Scientist: The target is the peptidyl-Lys metalloendopeptidase of Pleurotus ostreatus, with this sequence: ATFVGCSATRQTQLNAAASQAQTYAANALSYLNSHTSSTTRYTTWFGTFVTSRYNTVLSHFSSISSNTFSSYTFDCTCSDSGTYAFVNPSNFGYVTLCGAFWNAPVAGTDSRGGTLIHESSHFTRNGGTDDHVYGQAGAQSLARSNPAQAIDNADSHEYFAENNPALA

The starting design is an 85-residue minibinder: MTKEEKFNELLQEFQKAMKKAYRRALNIGEGSADMRVHRPVGGSTFEELVASLEKQYEEAVKGKKPTEEEKAFMEERIRKMKELL

Predicted complex (target, then binder):
């Protein structure tokens, strides 16, 4: 990876997060390829299974899983404690980490690996998702009430990839 | 409109205002409406979610991110979301 203003400790943490994100992306794509009808995991995060929406989510994770996260540029110059990260969707592979990122676990829920999945989904080549809602409860509510937005929601992709707690 | 649909509407209105405030504070010089700012919001239940939003709101106000109009807007949405719990 390329690092901008990252301490040695943060570079180590980011390398681990990138590795975890790569695993999350591969497993999410594998799951979608092997489950081509409605599942609890899919509907929890993306809502009622409809072929066109499933194909959109599949295309997102196919693109994300083809990324090499260890080749991203990580910018550590943001210290805002109320932000995990931010990206410009048009500037592929460039992620600015902020203060909240360093308090997150490498894996689990709202994880460092999950954050990189979230940010990756924003890049236009990976689907250009927006932030309609944040948080697991909000994302699940979005999936039930507005599946069209759920498949366009970055946190929904993160939570699907993290799959924590695990769903079938 | 169901209770859940109303909650989701209030949630999205709150988050949109907060997104605008954070984008302005973090990278206003870029001027891009396209910047995506990933904020920590926890909670596996609606109660936990609302508590997380309140904490995020207080932190944003302490950091002087929202305008007075945005504060009033966000406070009203929190109040209404709590009424739906």
């Amino acid at each position: 990876a390329t690092f901008v203003g990252c301490s040695a400790t943060r570079q180590t943490q980011l390398n681990a997060a990138a590795s975890q994100a790569q695993t999350y992306a591969a497993n999410a794509l594998s799951y979608l390829n092997s489950h081509t009808s409605s599942t609890t995991r899919y509907t929890t995060w993306f809502g009622t299974f409809v072929t066109s929406r499933y194909n959109t989510v599949l295309s997102h994770f196919s693109s994300i899983s083809s990324n090499t996260f260890s080749s991203y540029t990580f910018d550590c110059t943001c210290s805002d404690s109320g932000t995990y990260a931010f990206v410009n969707p048009s500037n592929f592979g460039y992620v600015t980490l902020c203060g909240a990122f360093w308090n997150a676990p490498v894996a689990g829920t709202d994880s460092r690996g999950g954050t990189l999945i979230h940010e990756s989904s924003h890049f236009t080549r990976n689907g250009g998702t927006d932030d309609h809602v944040y948080g697991q409860a909000g994302a699940q509510s979005l999936a039930r009430s507005n599946p069209a937005q759920a498949i366009d929601n970055a946190d929904s992709h993160e939570y699907f990839a993290e799959n924590n707690p695990a769903l079938a | 409109m169901t209770k859940e649909e109303k909650f989701n509407e209030l949630l999205q209105e709150f988050q949109k205002a907060m997104k605008k405030a954070y984008r302005r504070a973090l990278n206003i010089g870029e001027g891009s409406a396209d910047m995506r700012v990933h904020r920590p919001v926890g909670g596996s239940t609606f109660e936990e979610l609302v508590a997380s939003l309140e904490k995020q709101y207080e932190e944003a106000v302490k950091g002087k991110k929202p305008t007075e109009e945005e504060k009033a807007f966000m406070e009203e949405r929190i109040r209404k979301m709590k009424e739906l719990l």

How does it sit on the target?

Colleague: All structures and outcomes here come from computation, with nothing measured. A short binder strand, Arg36 to His38, pairs with the target strand running from Tyr84 to Val87. Binder His38 reaches target His118 and Glu119, while binder Arg36 forms a salt bridge with target Asp130. The binder's first helix lies across target Val133, and its second touches target Ala137 and Ser141. Each mutant is built on, and compared with, the best binder so far, which we call the template.

Scientist: What happens with tryptophan in place of Val37?

Colleague: The valine rests against target Phe86, and its backbone hydrogen-bonds to target Tyr134. With tryptophan, predicted affinity falls. The binder shifts, the new ring lies against Tyr134, and binder Leu26 and Met35 also lose Phe86. The indole is probably too bulky for the original arrangement.

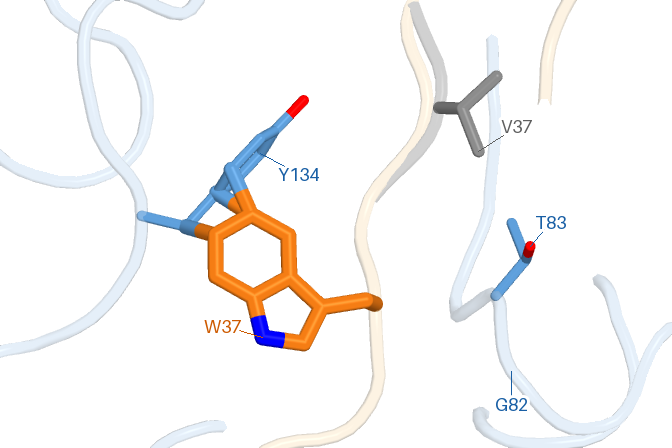
Tryptophan (orange) in place of Val37 (gray), with target Gly82, Thr83 and Tyr134 (blue) and the old binder overlaid on the new pose. Only one of the repeated predictions is pictured each time, with dashes for its possible hydrogen bonds; the discussion ignores those that don't recur across predictions.

Scientist: And methionine in place of His38?

Colleague: The histidine pairs its backbone with target Tyr84 and Ala85, and hydrogen-bonds to target His118 and Glu119. The modelled interaction gets weaker. The pose moves, and methionine finds no stable contact, presumably because it cannot reproduce the polar ring's hydrogen bonds.

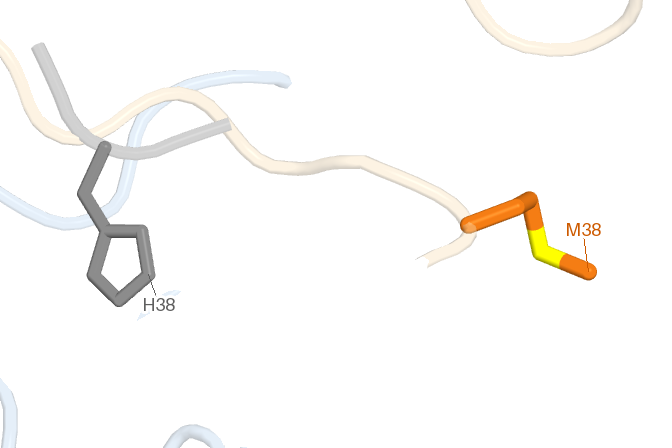
Methionine in place of His38, with the old binder overlaid on the new pose and no target residue near enough to draw.

Scientist: What about valine in place of Asp34?

Colleague: This loop aspartate only grazes target Pro89. The mutant is disfavored by the calculation. Val34 pairs with the backbone of target Val87 and touches target Pro89 and His122, all partners of binder Arg36 in the template, while binder Met35 loses target Val87 and Asn88. That suggests the strand slips into a less suitable alignment.

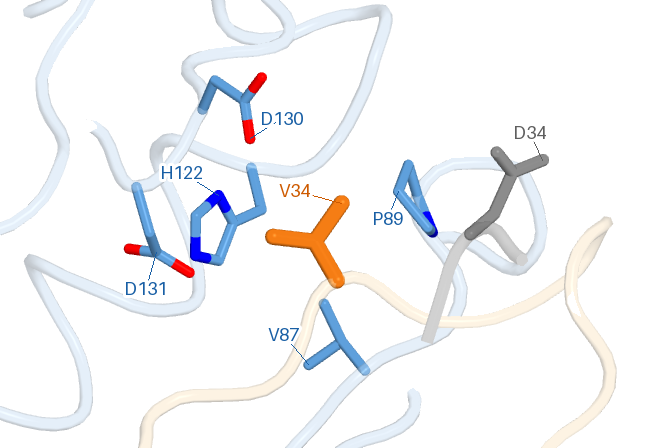
Valine in place of Asp34 near target Val87, Pro89 and His122, with the old binder overlaid on the new pose.

Scientist: How does valine fare in place of Asn8?

Colleague: The asparagine, on the first helix, brushes target Gly138, Ser141, Leu142 and Ser145. Predicted affinity rises slightly, and this mutant becomes the template. Val8 settles against Ser141, although binder Gln12 stops packing against target His132. A compact nonpolar group may fit this face of the target helix a little better.

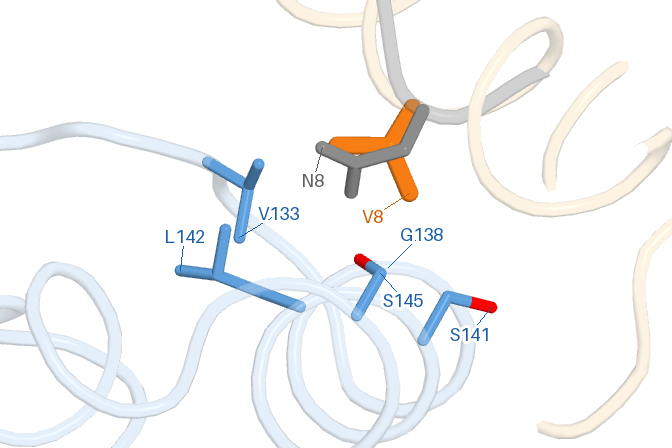
Valine in place of Asn8, with target Gly138, Ser141, Leu142 and Ser145.

Scientist: Suppose we combine histidine in place of Glu4, leucine in place of Arg36 and arginine in place of Pro40?

Colleague: Glu4 and Arg36 form salt bridges with target Arg144 and Asp130, respectively, and Pro40 nestles against target Gly82, Thr83, Tyr84 and Ala100. The modelled interaction gets far weaker. Both bridges disappear, as does the hydrogen bond from binder His38 to target His118. Arg40 makes new bridges to target Asp110 and Glu158, which apparently cannot compensate, though no single mutation can be blamed.

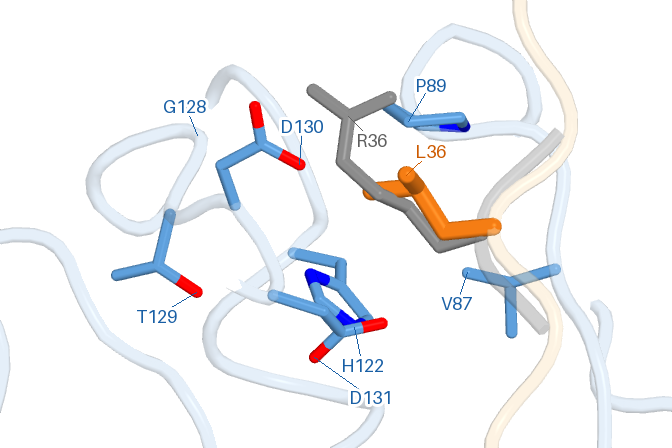
Leucine in place of Arg36, with target Val87, Pro89, His122 and Asp130.

Scientist: What about glutamate in place of Leu11, tryptophan in place of Gln15 and alanine in place of Arg36?

Colleague: Leu11 and Gln15 cover target Val133, Gln15 also contacts target Tyr134, and Arg36 holds target Val87 and Asp130. By the model, this mutant is less likely to bind. Both new helix residues still touch Val133, but the pose shifts and Ala36 pairs with target Tyr84. Losing the arginine may free the strand to slide, although the other mutations could contribute.

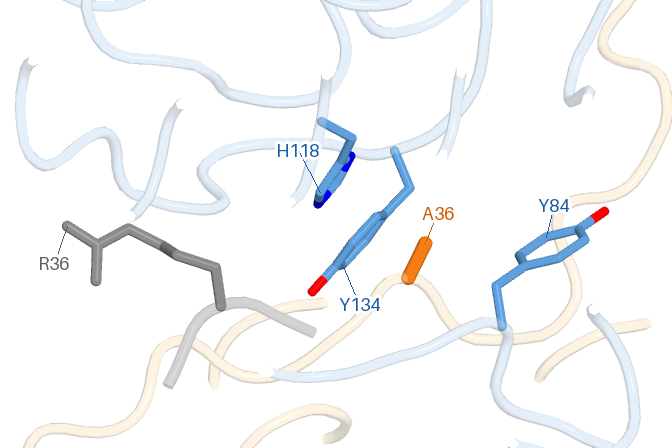
Alanine in place of Arg36 near target Tyr84, His118 and Tyr134, with the old binder overlaid on the new pose.

Scientist: And glutamine in place of Met35?

Colleague: Just before the binder strand, this methionine lies along target Phe86, Val87 and Asn88. Predicted affinity is about the same, so the template stays. Glutamine keeps those contacts, suggesting that a polar side chain of similar length serves equally well.

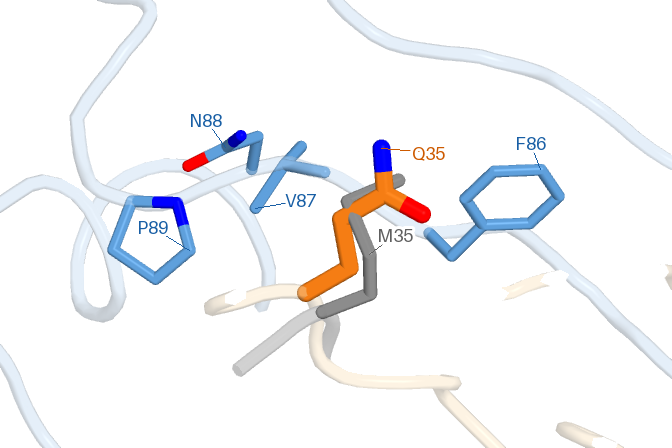
Glutamine in place of Met35, with target Phe86, Val87, Asn88 and Pro89.

Scientist: What does glutamate do in place of Asp34?

Colleague: The aspartate has only its glancing contact with target Pro89. The calculation has no real preference, and the mutation is left out. Glu34 takes up target Val87, Pro89 and His122, close to the negative charges of target Asp130 and Asp131. New backbone hydrogen bonds from binder Ser32 and Met35 may offset that repulsion and some lost packing at binder His38.

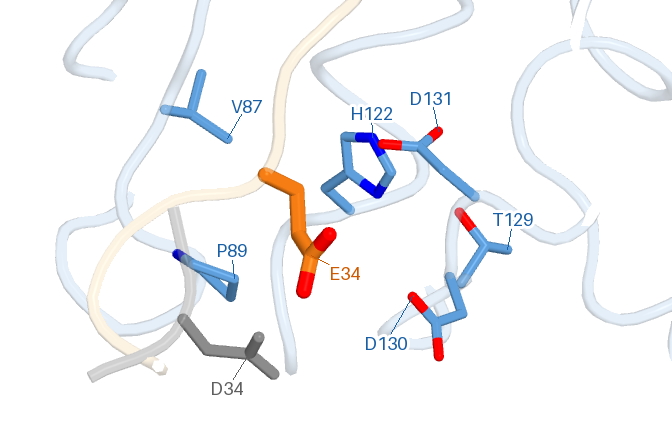
Glutamate in place of Asp34 near target Val87, Asp130 and Asp131, with the old binder overlaid on the new pose.

Scientist: How about proline in place of Arg39, glycine in place of Pro40 and histidine in place of Val41?

Colleague: In this loop, Arg39 skims the target, Pro40 sits against target Gly82 to Tyr84, and Val41 touches target Tyr134 and Gly135. The modelled interaction hardly changes, and the template is kept. Gly40 has no lasting contact, but Pro39 meets Gly82, and His41 hydrogen-bonds to Tyr84 and touches target Asp110. Gains and losses seem to balance.

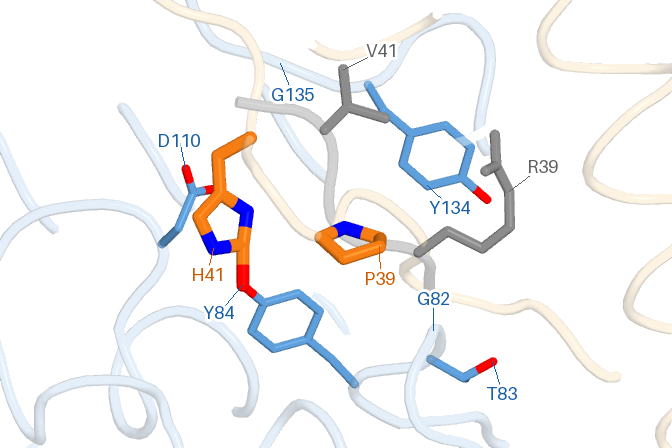
Histidine in place of Val41 and proline in place of Arg39, with target Gly82, Tyr84, Asp110 and Tyr134.

Scientist: And histidine in place of Gln12?

Colleague: The glutamine touches target Val133 and hydrogen-bonds to target Gln149 and the backbone of target His132. Predicted affinity stays roughly level, so glutamine remains. His12 keeps the backbone bond and leans on His132, perhaps making up for the contacts it gives up.

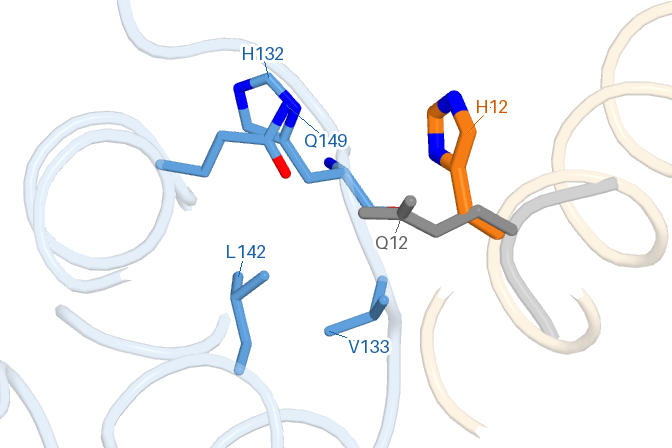
Histidine in place of Gln12, with target His132, Val133, Leu142 and Gln149.

Scientist: What happens with phenylalanine in place of His38?

Colleague: In this template, the histidine hydrogen-bonds to target His118, Glu119 and Asp155. The calculation disfavors the mutant. As with methionine, the binder moves and the new residue has no settled contact. An aromatic ring alone seems insufficient, which points to histidine's nitrogens as the useful feature.

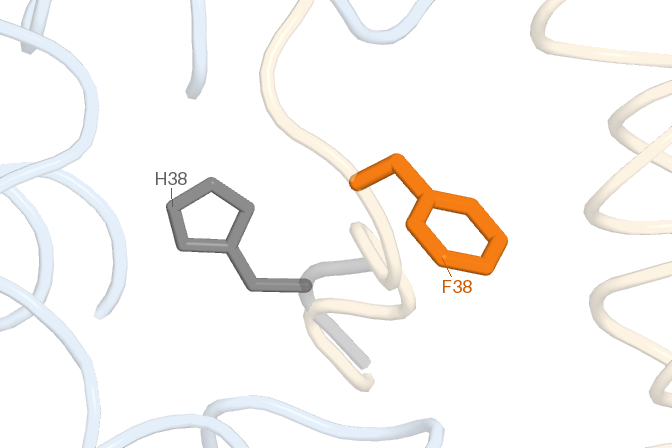
Phenylalanine in place of His38, with the old binder overlaid on the new pose and no target residue near enough to draw.

Scientist: What about asparagine in place of Lys65?

Colleague: This loop lysine forms a salt bridge with target Asp80. The mutant is about as likely to bind, by the model, and is not carried forward. Asn65 loses touch with the target, but neighboring binder Lys64 takes over the bridge, which probably masks the loss.

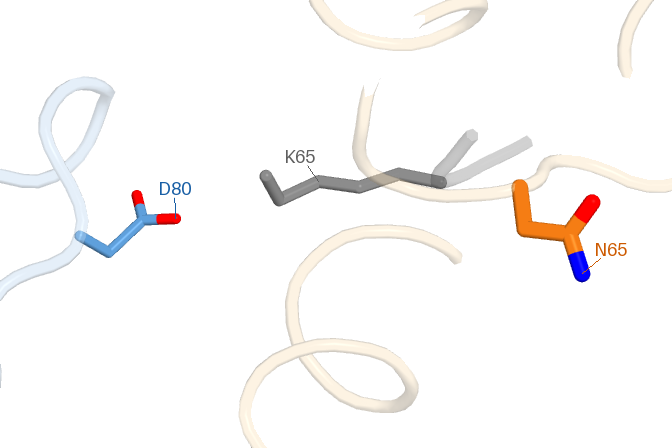
Asparagine in place of Lys65, with target Asp80.

Scientist: Suppose we combine glutamate in place of Lys19, glutamate in place of Asp34 and arginine in place of Gly63?

Colleague: Lys19 hydrogen-bonds to the backbone of target Asp131, Asp34 grazes target Pro89, and Gly63 has no regular partner. The modelled interaction gets stronger, and all three mutations enter the template. Yet Glu19, Glu34 and Arg63 merely brush target Tyr134, Pro89 and Ser81, respectively, so their own contacts don't explain it. The benefit may be indirect, since binder Gln15, Tyr22 and Val41 gain hydrogen bonds to the target backbone. No one mutation can take the credit.

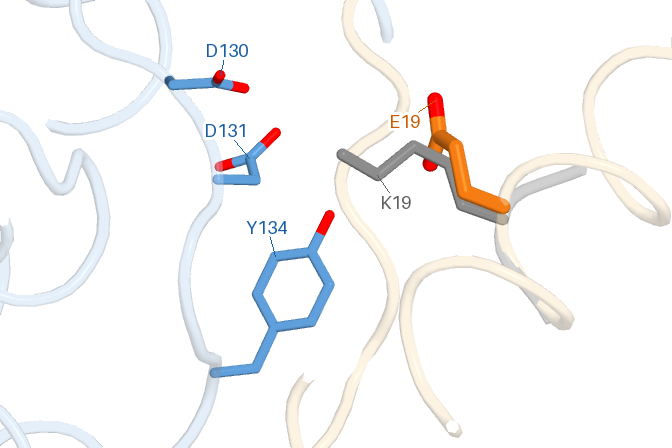
Glutamate in place of Lys19, with target Asp130, Asp131 and Tyr134.

Scientist: How does methionine fare in place of Pro40?

Colleague: The proline lies against target Gly82, Thr83 and Tyr84. Predicted affinity is essentially unchanged, so proline stays. Met40 makes a backbone hydrogen bond with Gly82 and reaches target Ala100, but binder Tyr22 and Val41 lose their recently gained bonds, plausibly an even trade.

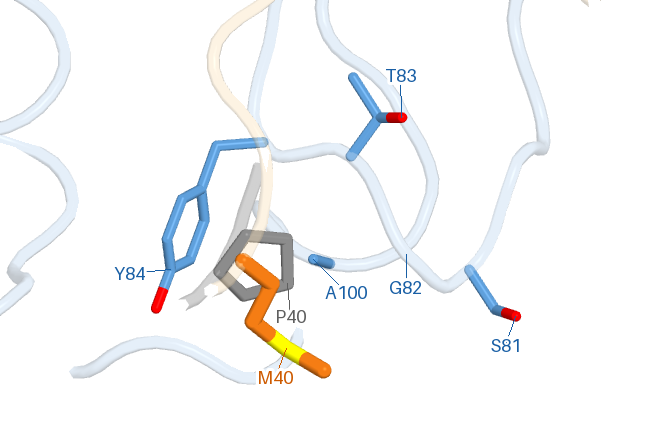
Methionine in place of Pro40, with target Gly82, Thr83, Tyr84 and Ala100.

Scientist: And asparagine in place of Val8, lysine in place of Arg36 and alanine in place of Glu47?

Colleague: Val8 touches target Ser141, Arg36 bridges to target Asp130, and Glu47, on the second helix, has no consistent contact. The combination is slightly disfavored by the calculation. Lys36 preserves the bridge and strand pairing, Asn8 hydrogen-bonds to target Ser141 and Ser145, and Ala47 stays clear. Undoing the earlier valine mutation could account for the small decline, but these changes aren't separated here.

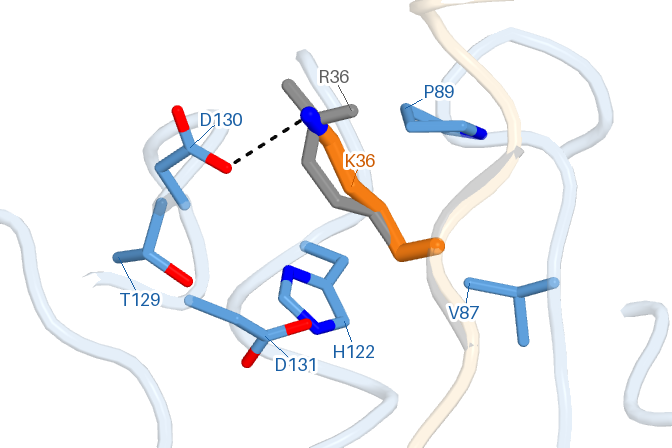
Lysine in place of Arg36, with target Val87, Pro89, His122 and Asp130.

Scientist: What does glutamate do in place of Arg36?

Colleague: Besides bridging to target Asp130, the arginine pairs with target Val87 and rests on target Pro89 and His122. Predicted affinity falls sharply. Glu36 retains the pairing and packing but puts a negative charge beside target Asp130 and Asp131, and binder His38 loses its hydrogen bond to target His118. Turning attraction into repulsion is the likely cause.

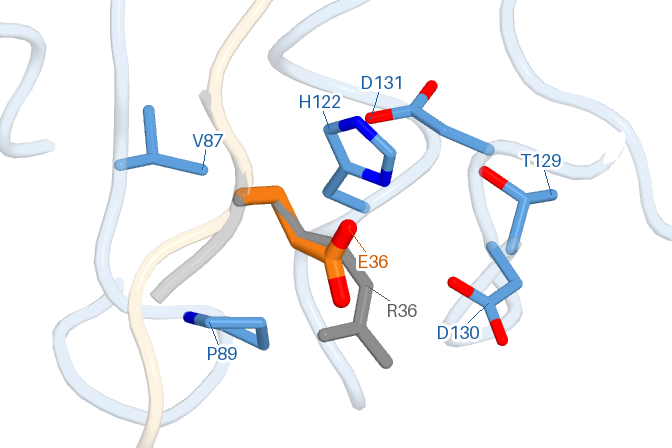
Glutamate in place of Arg36, with target Val87, His122, Asp130 and Asp131.

Scientist: What about leucine in place of Ile28?

Colleague: This loop isoleucine leans on target Phe86. The modelled interaction gets slightly stronger, making this mutant the template. Leu28 keeps that contact, and elsewhere binder Glu59 gains a hydrogen bond to target Ser81. Leucine's branching may suit the ring better, though the contacts don't establish that.

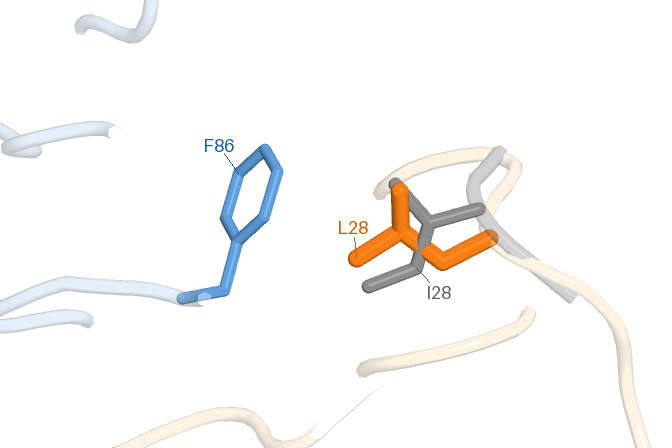
Leucine in place of Ile28, with target Phe86.

Scientist: Which design comes out best overall?

Colleague: That one, carrying Val8, Glu19, Leu28, Glu34 and Arg63. By the model it is far more likely to bind than the starting design, and its interface is predicted with confidence. Its sequence is: MTKEEKFVELLQEFQKAMEKAYRRALNLGEGSAEMRVHRPVGGSTFEELVASLEKQYEEAVKRKKPTEEEKAFMEERIRKMKELL

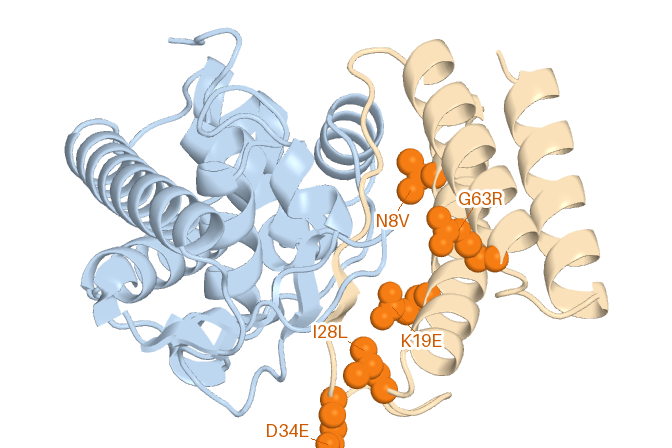
The whole final complex, with the target pale blue, the binder pale orange and side chains that differ from the start as orange spheres.

Scientist: So what does this target want from a binder?

Colleague: The predictions favor a short strand paired with target Tyr84 to Val87, anchored by a positive side chain at binder position 36 and histidine at 38. Arginine at 36 meets target Asp130, and lysine can keep that bridge. Histidine supplies hydrogen bonds to target His118 and Glu119. Between them, compact valine is preferred to tryptophan.

Around that core, the calculation modestly favors valine at binder position 8, against target Ser141, and leucine at 28, against target Phe86. Binder Glu19, Glu34 and Arg63 are supported only as a group. Binder positions 12, 35, 39 to 41 and 65 tolerate the replacements tried.

The predictions argue against a negative charge at binder position 36 above all, and also against nonpolar substitutes at 38, a bulky ring at 37 and valine at 34, which appears to pull the strand out of alignment.